Sequence variants of an antibody Fv against an Actinomycetes helix-turn-helix protein

The target is a helix-turn-helix protein from Actinomycetes: MVAPLSRASKTFGERVRAERAVLGASQEELAEGTGLHWTTIGKIERGERNLSLHNIVRIAAGLGVNPGDLVADLSDDDLPERPPTVSGIERLKMLREQQGR

The starting binder is an antibody Fv: VH: QVQLVESGGGVVRPGRSLRLSCAASGFTFSEYFMNWVRQAPGKGLEWVAYILEGSNRKYYRDSVKGRFTISRDDSKNTLYLQMNSLRTEDTAVYYCARLTFFTVSPSSDGLSMDVWGLGTTVTVSS VL: DIVMTQSPLSLSVTPGEPASISCRSSQSLLRSKGVNLLDWYLQKPGHSPQLLIYLGSNRFSGVPDRFSGSGSGTEYTLKISRVEAEDVGVYYCMQITNGTITFGQGTKLEIK

The site centres on a target helix that runs through Arg17, Ala18, Glu19, Arg20, Ala21, Val22 and Leu23, mixing charged and hydrophobic side chains. It continues into the loop from Gly24 to Ser26 and takes in Gln27, Glu28, Trp38, Val65 and Asp69. Binder residues are labelled HC (heavy chain) or LC (light chain) and numbered sequentially along each chain, while unlabelled residues belong to the target. All structures here are computed models of the complex, and all binding outcomes are predictions rather than measurements.

In the HC D109E mutant, the predicted interaction with the target is preserved. HC Asp109, in CDR-H3, forms salt bridges with Arg17 and Arg20 while lying near the like-charged Glu45. The longer glutamate keeps this arrangement and also packs against Arg17, although hydrogen bonds from HC Thr103 to Arg17 and from HC Ser107 to Glu28 are lost. Either acid appears to serve, and the starting design remains the parent sequence, the best design so far on which each mutant is built.

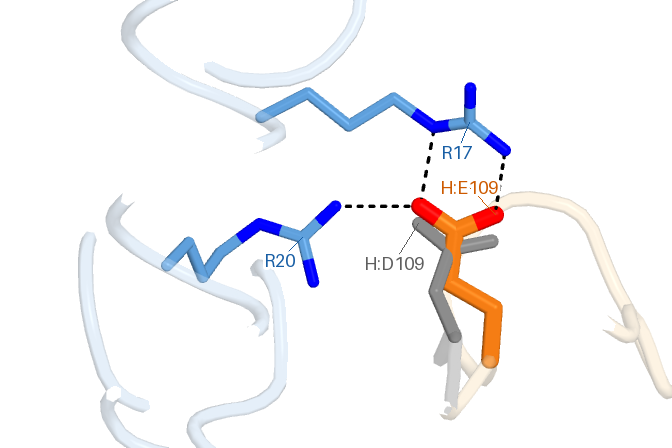
HC D109E is shown beside Arg17 and Arg20, with the old side chain in gray, the new one in orange and the target residues in blue. Only one of the repeated predictions is pictured each time, with dashes for its possible hydrogen bonds; the description keeps to bonds found in a majority of the models.

The modelled grip of the HC R57I mutant on the target loosens sharply. In the parent sequence, HC Arg57 of CDR-H2 forms salt bridges with Glu19 and Asp69 and rests against Val65. Isoleucine offers these acids no countercharge, a likely cause of the loss, though the mutant cannot be placed reliably on the target. The edit is dropped.

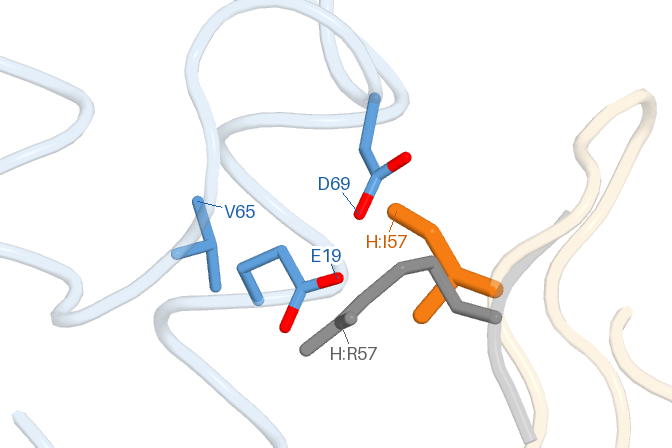
A close-up shows HC R57I with target residues Glu19, Val65 and Asp69.

Binding is next evaluated for HC D109R, which is predicted to hurt it badly. No dependable complex emerges, but the edit puts a positive charge where aspartate paired with Arg17 and Arg20. Repulsion from these arginines probably outweighs any attraction to Glu45. Together with the tolerated glutamate, this suggests that charge matters more than length here, and HC Asp109 stays.

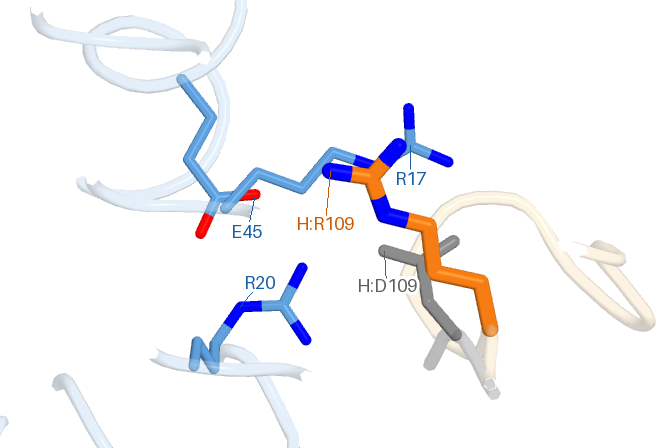
The HC D109R mutant is superimposed on the parent complex, with Arg17, Arg20 and Glu45 of the target drawn.

With LC G99R, the binder is predicted to hold the target more tightly. LC Gly99, in CDR-L3, contributes only a backbone hydrogen bond with Val22. Arginine retains it, adds a salt bridge to Glu19, lies against Leu23 and hydrogen-bonds to the backbone of Leu63. Its long aliphatic stem and charged tip seem well matched to a hydrophobic patch beside an acid, enough to offset the lost packing of HC Leu52 and HC Tyr59 on Val22. This mutant becomes the parent sequence.

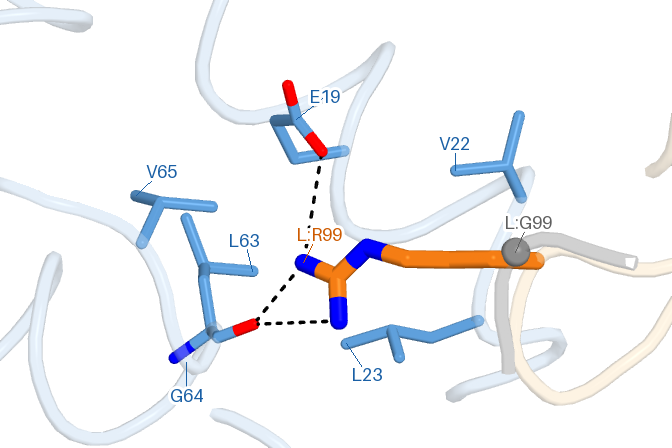
LC G99R appears among target residues Glu19, Val22, Leu23, Leu63, Gly64 and Val65.

The binder bearing HC R57D, HC F101E and LC N98Y is expected to stick to the target far worse than the parent sequence. Before the edits, HC Arg57 pairs with Glu19, HC Phe101 of CDR-H3 covers Arg17 and Ala21, and LC Asn98 makes backbone hydrogen bonds with Val22 and Leu23. An acid facing Glu19 and a charge replacing an aromatic ring are both plausible liabilities. The new binding geometry is unresolved, however, and no single edit can be blamed. None is kept.

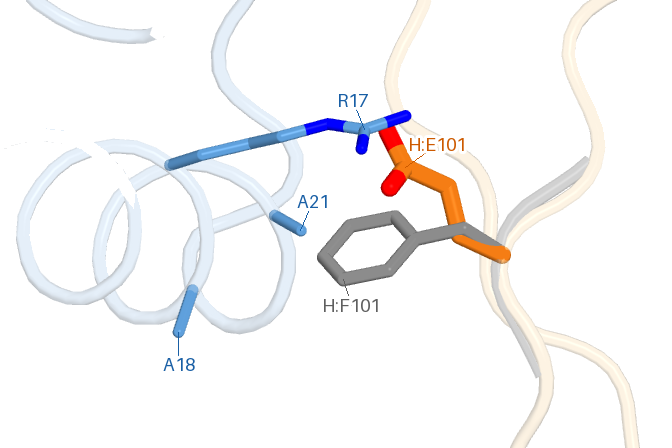
HC F101E is shown with Arg17, Ala18 and Ala21 of the target, the mutant being overlaid on the parent complex.

If the binder undergoes HC L52S, its complex with the target is predicted to form much less readily. HC Leu52, in CDR-H2, only grazes Ala18, Glu19 and Val22. Serine keeps just a marginal contact with Ala18, and HC Ser107 no longer packs against Gln27. These small changes do not explain so large a loss, though leucine may fill space beside the helix or support its own loop. The leucine is retained.

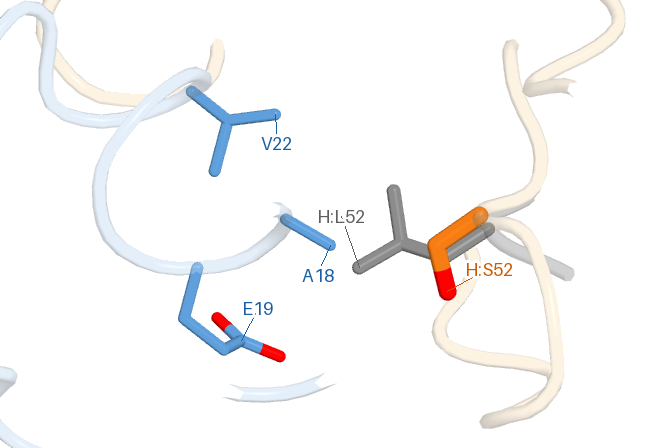
HC L52S is drawn alongside target residues Ala18, Glu19 and Val22.

In the mutant combining HC L111F, LC R31K and LC R99L, the computed interaction is greatly weakened. In the parent sequence, HC Leu111 of CDR-H3 sits on Ala21, and LC Arg31 of CDR-L1 bonds to the Gly24 backbone and pairs with Glu29. Leucine at LC 99 cannot reproduce the arginine's polar links to Glu19 and Leu63, and phenylalanine may crowd Ala21. With no trustworthy model of the complex, these explanations remain tentative. The edits are discarded.

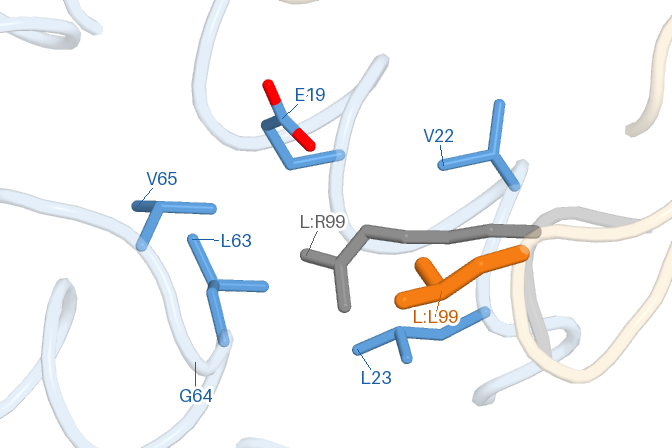
The view of LC R99L includes target residues Glu19, Val22, Leu23 and Leu63.

The predicted grip of the HC L52Y mutant neither tightens nor loosens. Where leucine made only glancing contacts, tyrosine packs against Ala18 and Glu19 and hydrogen-bonds to the latter. HC Phe33 and LC Arg99 gain contact with Val22, but HC Tyr59 loses its own hydrogen bond to Glu19, so the changes may cancel. Set beside serine, the result suggests that this position needs bulk. The parent sequence is unchanged.

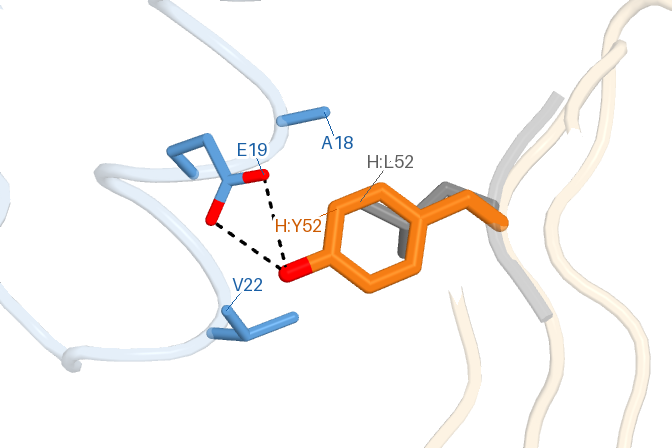
A close-up shows HC L52Y with Ala18, Glu19 and Val22 of the target.

Evaluated together, HC S107G, HC L111P and LC R99N severely hurt predicted binding. HC Ser107, in CDR-H3, ordinarily contacts Gln27, Glu28 and Trp38, and HC Leu111 covers Ala21. Glycine and proline could alter the shape of that loop, while asparagine at LC 99 lacks the reach and charge to form a salt bridge with Glu19. The mutant has no well-defined placement from which to separate these effects, and it is set aside.

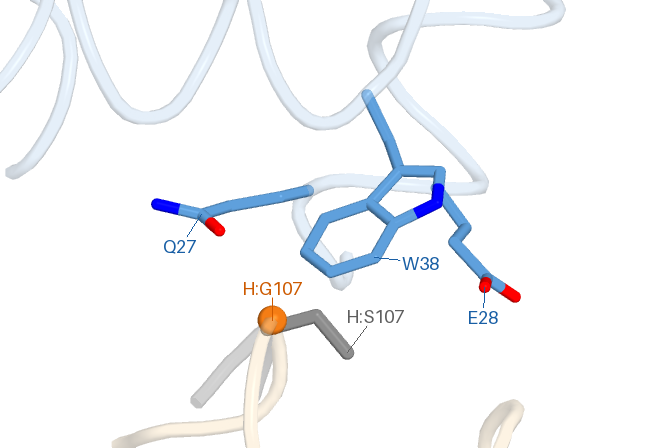
HC S107G is shown with target residues Gln27, Glu28 and Trp38.

With HC S107I, the binder is modelled as holding the target more loosely. Isoleucine still packs against Trp38, but loses the serine's hydrogen bond to Glu28 and its backbone bond and packing with Gln27. A branched, nonpolar side chain may fit this partly polar surface poorly. A new contact between LC Ile96 and Val22 does not make up the difference, and serine stays.

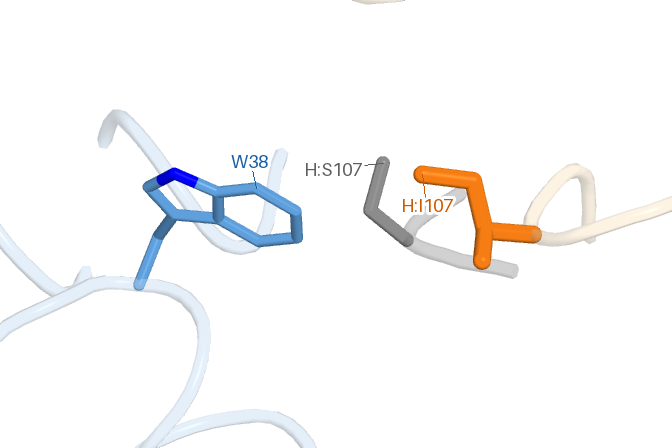
HC S107I appears beside target Trp38, with the parent binder superimposed on the mutant complex.

The binder bearing HC R57I, now in the presence of LC Arg99, is expected to stick to the target worse than the parent sequence. Isoleucine packs against Glu19 but gives up the salt bridge, while HC Phe33 gains contact with Val22. The penalty is smaller than in the starting design, possibly because LC Arg99 also supplies a positive charge to Glu19. The edit is again dropped.

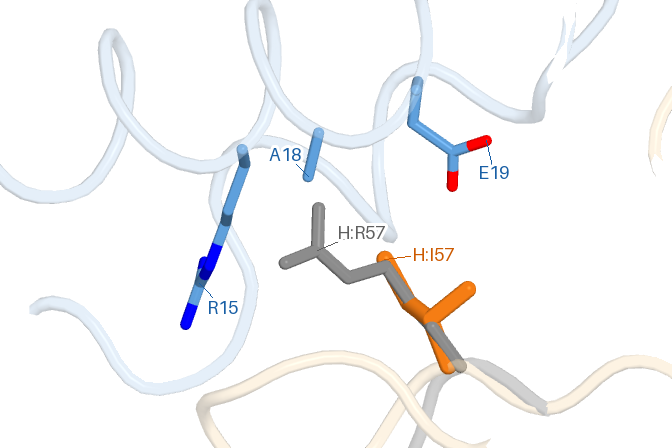
HC R57I is drawn with Arg15, Ala18 and Glu19 of the target.

If the binder undergoes HC F33I, the complex is predicted to form more readily. HC Phe33, in CDR-H1, packs against Ala18, whereas isoleucine only brushes Ala18 and Val22. The gains lie elsewhere: the HC Gly54 backbone bonds to Arg15, HC Pro106 meets Trp38, LC Ile96 meets Val22, and HC Glu53 no longer lies close to the like charge of Glu14. HC Ser107 loses its packing with Gln27. The smaller side chain may let the surrounding loops settle better on the target, and this mutant becomes the parent sequence.

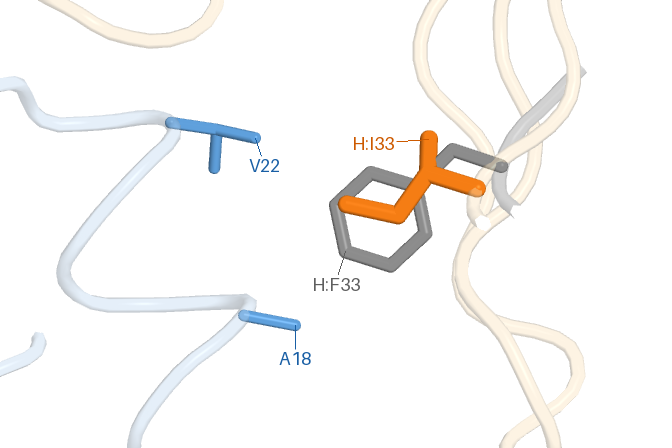
The view of HC F33I includes target residues Ala18 and Val22.

In the HC S55G mutant, the modelled interaction is preserved. HC Ser55, in CDR-H2, scarcely reaches Arg15, and glycine makes no persistent contact. Hydrogen bonds from HC Gly54 to Arg15 and from LC Ser32 to Glu28 disappear without evident cost, suggesting that they contribute little. The edit is not carried forward.

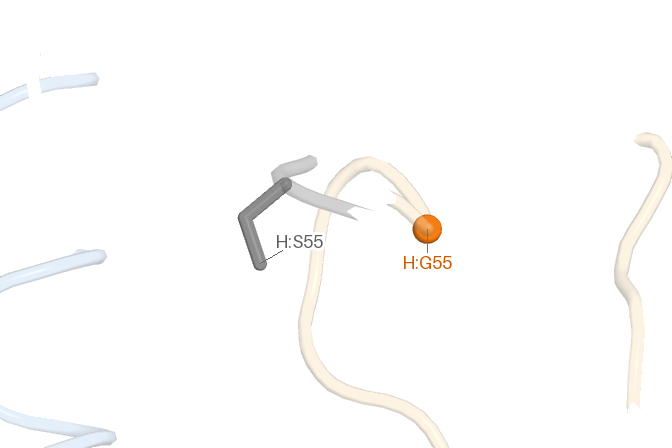
HC S55G is shown with the parent binder overlaid on the mutant complex, and no target residue lies near enough to be drawn.

The computed grip of the mutant with HC Y50V, HC R57H and LC R99F loosens markedly. Valine loses the contact that HC Tyr50 of CDR-H2 makes with Val22. Histidine still touches Val65, but offers Glu19 and Asp69 hydrogen bonds in place of salt bridges. Phenylalanine keeps the backbone bond with Val22 and packs against Val22 and Leu23, yet loses the links to Glu19 and Leu63. Leaving Glu19 without a salt bridge is a plausible cause, although it cannot be separated from the loss of the tyrosine. The parent sequence stands.

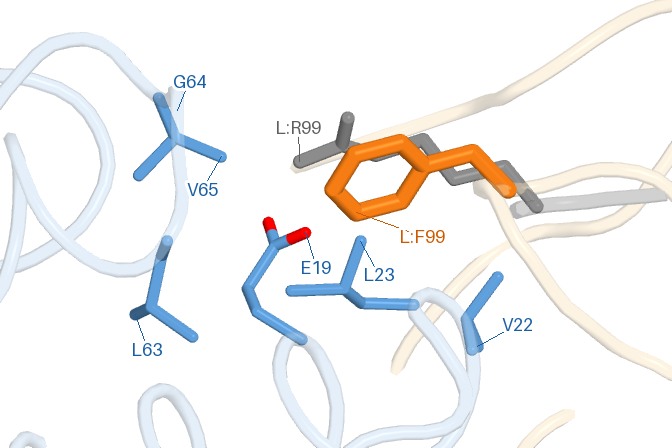
A close-up shows LC R99F with target residues including Glu19, Val22, Leu23 and Leu63.

Binding is evaluated for HC S107H, which is predicted neither to help nor to hurt. In this parent sequence, serine makes a backbone hydrogen bond with Gln27 and packs against Glu28 and Trp38. Histidine keeps only the Trp38 contact, and HC Pro106 loses its own contact with that ring. The Gln27 bond therefore seems dispensable, and the earlier isoleucine penalty may instead reflect branching or lack of polarity. Serine is retained.

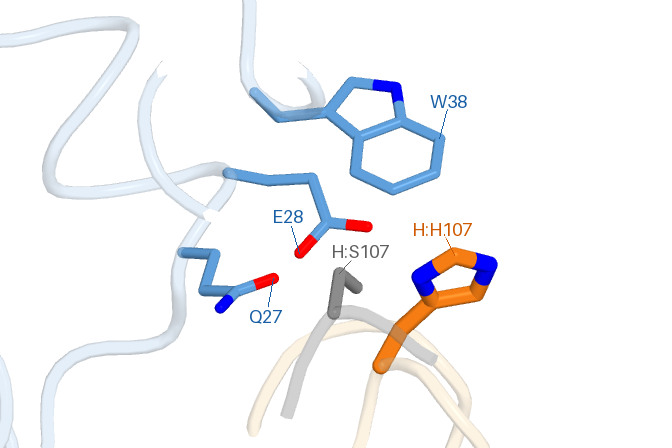
HC S107H appears with Gln27, Glu28 and Trp38 of the target.

With HC E53N, LC K33D and LC I96L, the binder is predicted to bind the target more tightly. Asparagine at HC 53 removes an acid from the vicinity of Glu14 and still grazes Ala18. LC Asp33, in CDR-L1, packs against Ser26 in place of the lysine's salt bridge with Glu28, and LC Leu96, in CDR-L3, maintains the contact with Val22. Elsewhere, LC Arg31 gains packing with Ala25 but approaches the like-charged Arg20, and HC Asp109 nears Glu45. The backbone bonds to Arg15 and Gln27 are lost, as is the HC Pro106 contact with Trp38. These mixed changes do not clearly explain the gain, and no edit can be credited alone. All three are carried forward.

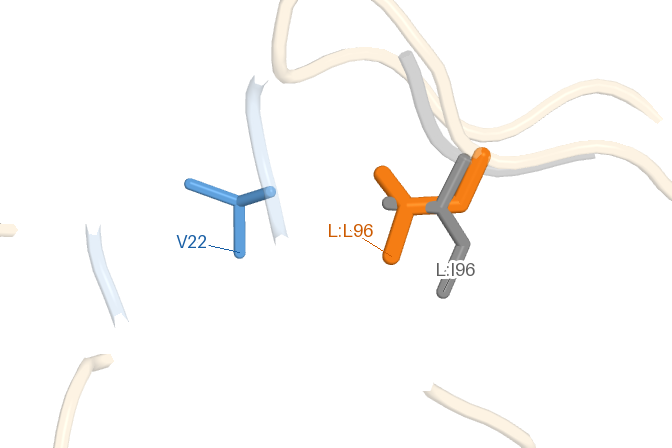
LC I96L is drawn beside target Val22.

The mutant with HC E53N, LC K33D and LC I96L is the best design overall. It also carries the earlier HC F33I and LC G99R edits, has a confidently modelled interface, and is predicted to bind far better than the starting design.

Its sequence is: VH: QVQLVESGGGVVRPGRSLRLSCAASGFTFSEYIMNWVRQAPGKGLEWVAYILNGSNRKYYRDSVKGRFTISRDDSKNTLYLQMNSLRTEDTAVYYCARLTFFTVSPSSDGLSMDVWGLGTTVTVSS VL: DIVMTQSPLSLSVTPGEPASISCRSSQSLLRSDGVNLLDWYLQKPGHSPQLLIYLGSNRFSGVPDRFSGSGSGTEYTLKISRVEAEDVGVYYCMQLTNRTITFGQGTKLEIK

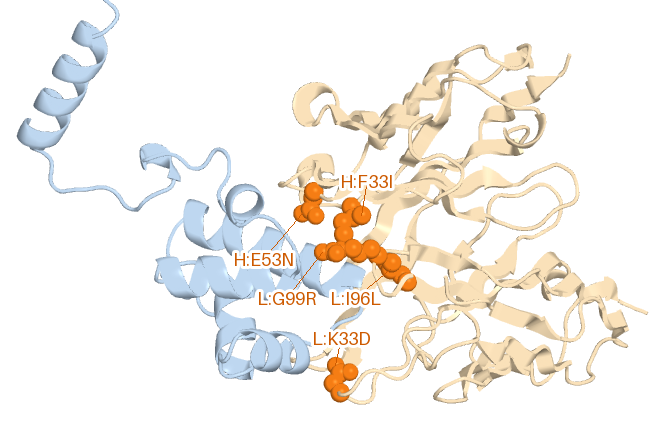
The whole final complex is shown with the target in pale blue, the binder in pale orange and the side chains that differ from the starting design as orange spheres.

The predictions favor a binder that covers the hydrophobic face of the central helix and matches the charges on either side. Glu19 is best served by arginines at HC 57 and LC 99, the former also reaching Asp69 and the latter Leu23 and the Leu63 backbone. Arg17 and Arg20 call for an acid at HC 109, either aspartate or glutamate. Between these groups, HC Tyr50, HC Phe101, HC Leu111 and LC Leu96 cover Ala21 and Val22, although their individual contributions are not isolated, and the backbone of LC 98 and LC 99 bonds to the end of the helix. The models prefer a large side chain such as leucine or tyrosine at HC 52, isoleucine over phenylalanine at HC 33, and serine or histidine at HC 107. The changes they argue against are removing the arginines that face Glu19, placing a positive charge at HC 109, shrinking HC 52 to serine and putting isoleucine at HC 107.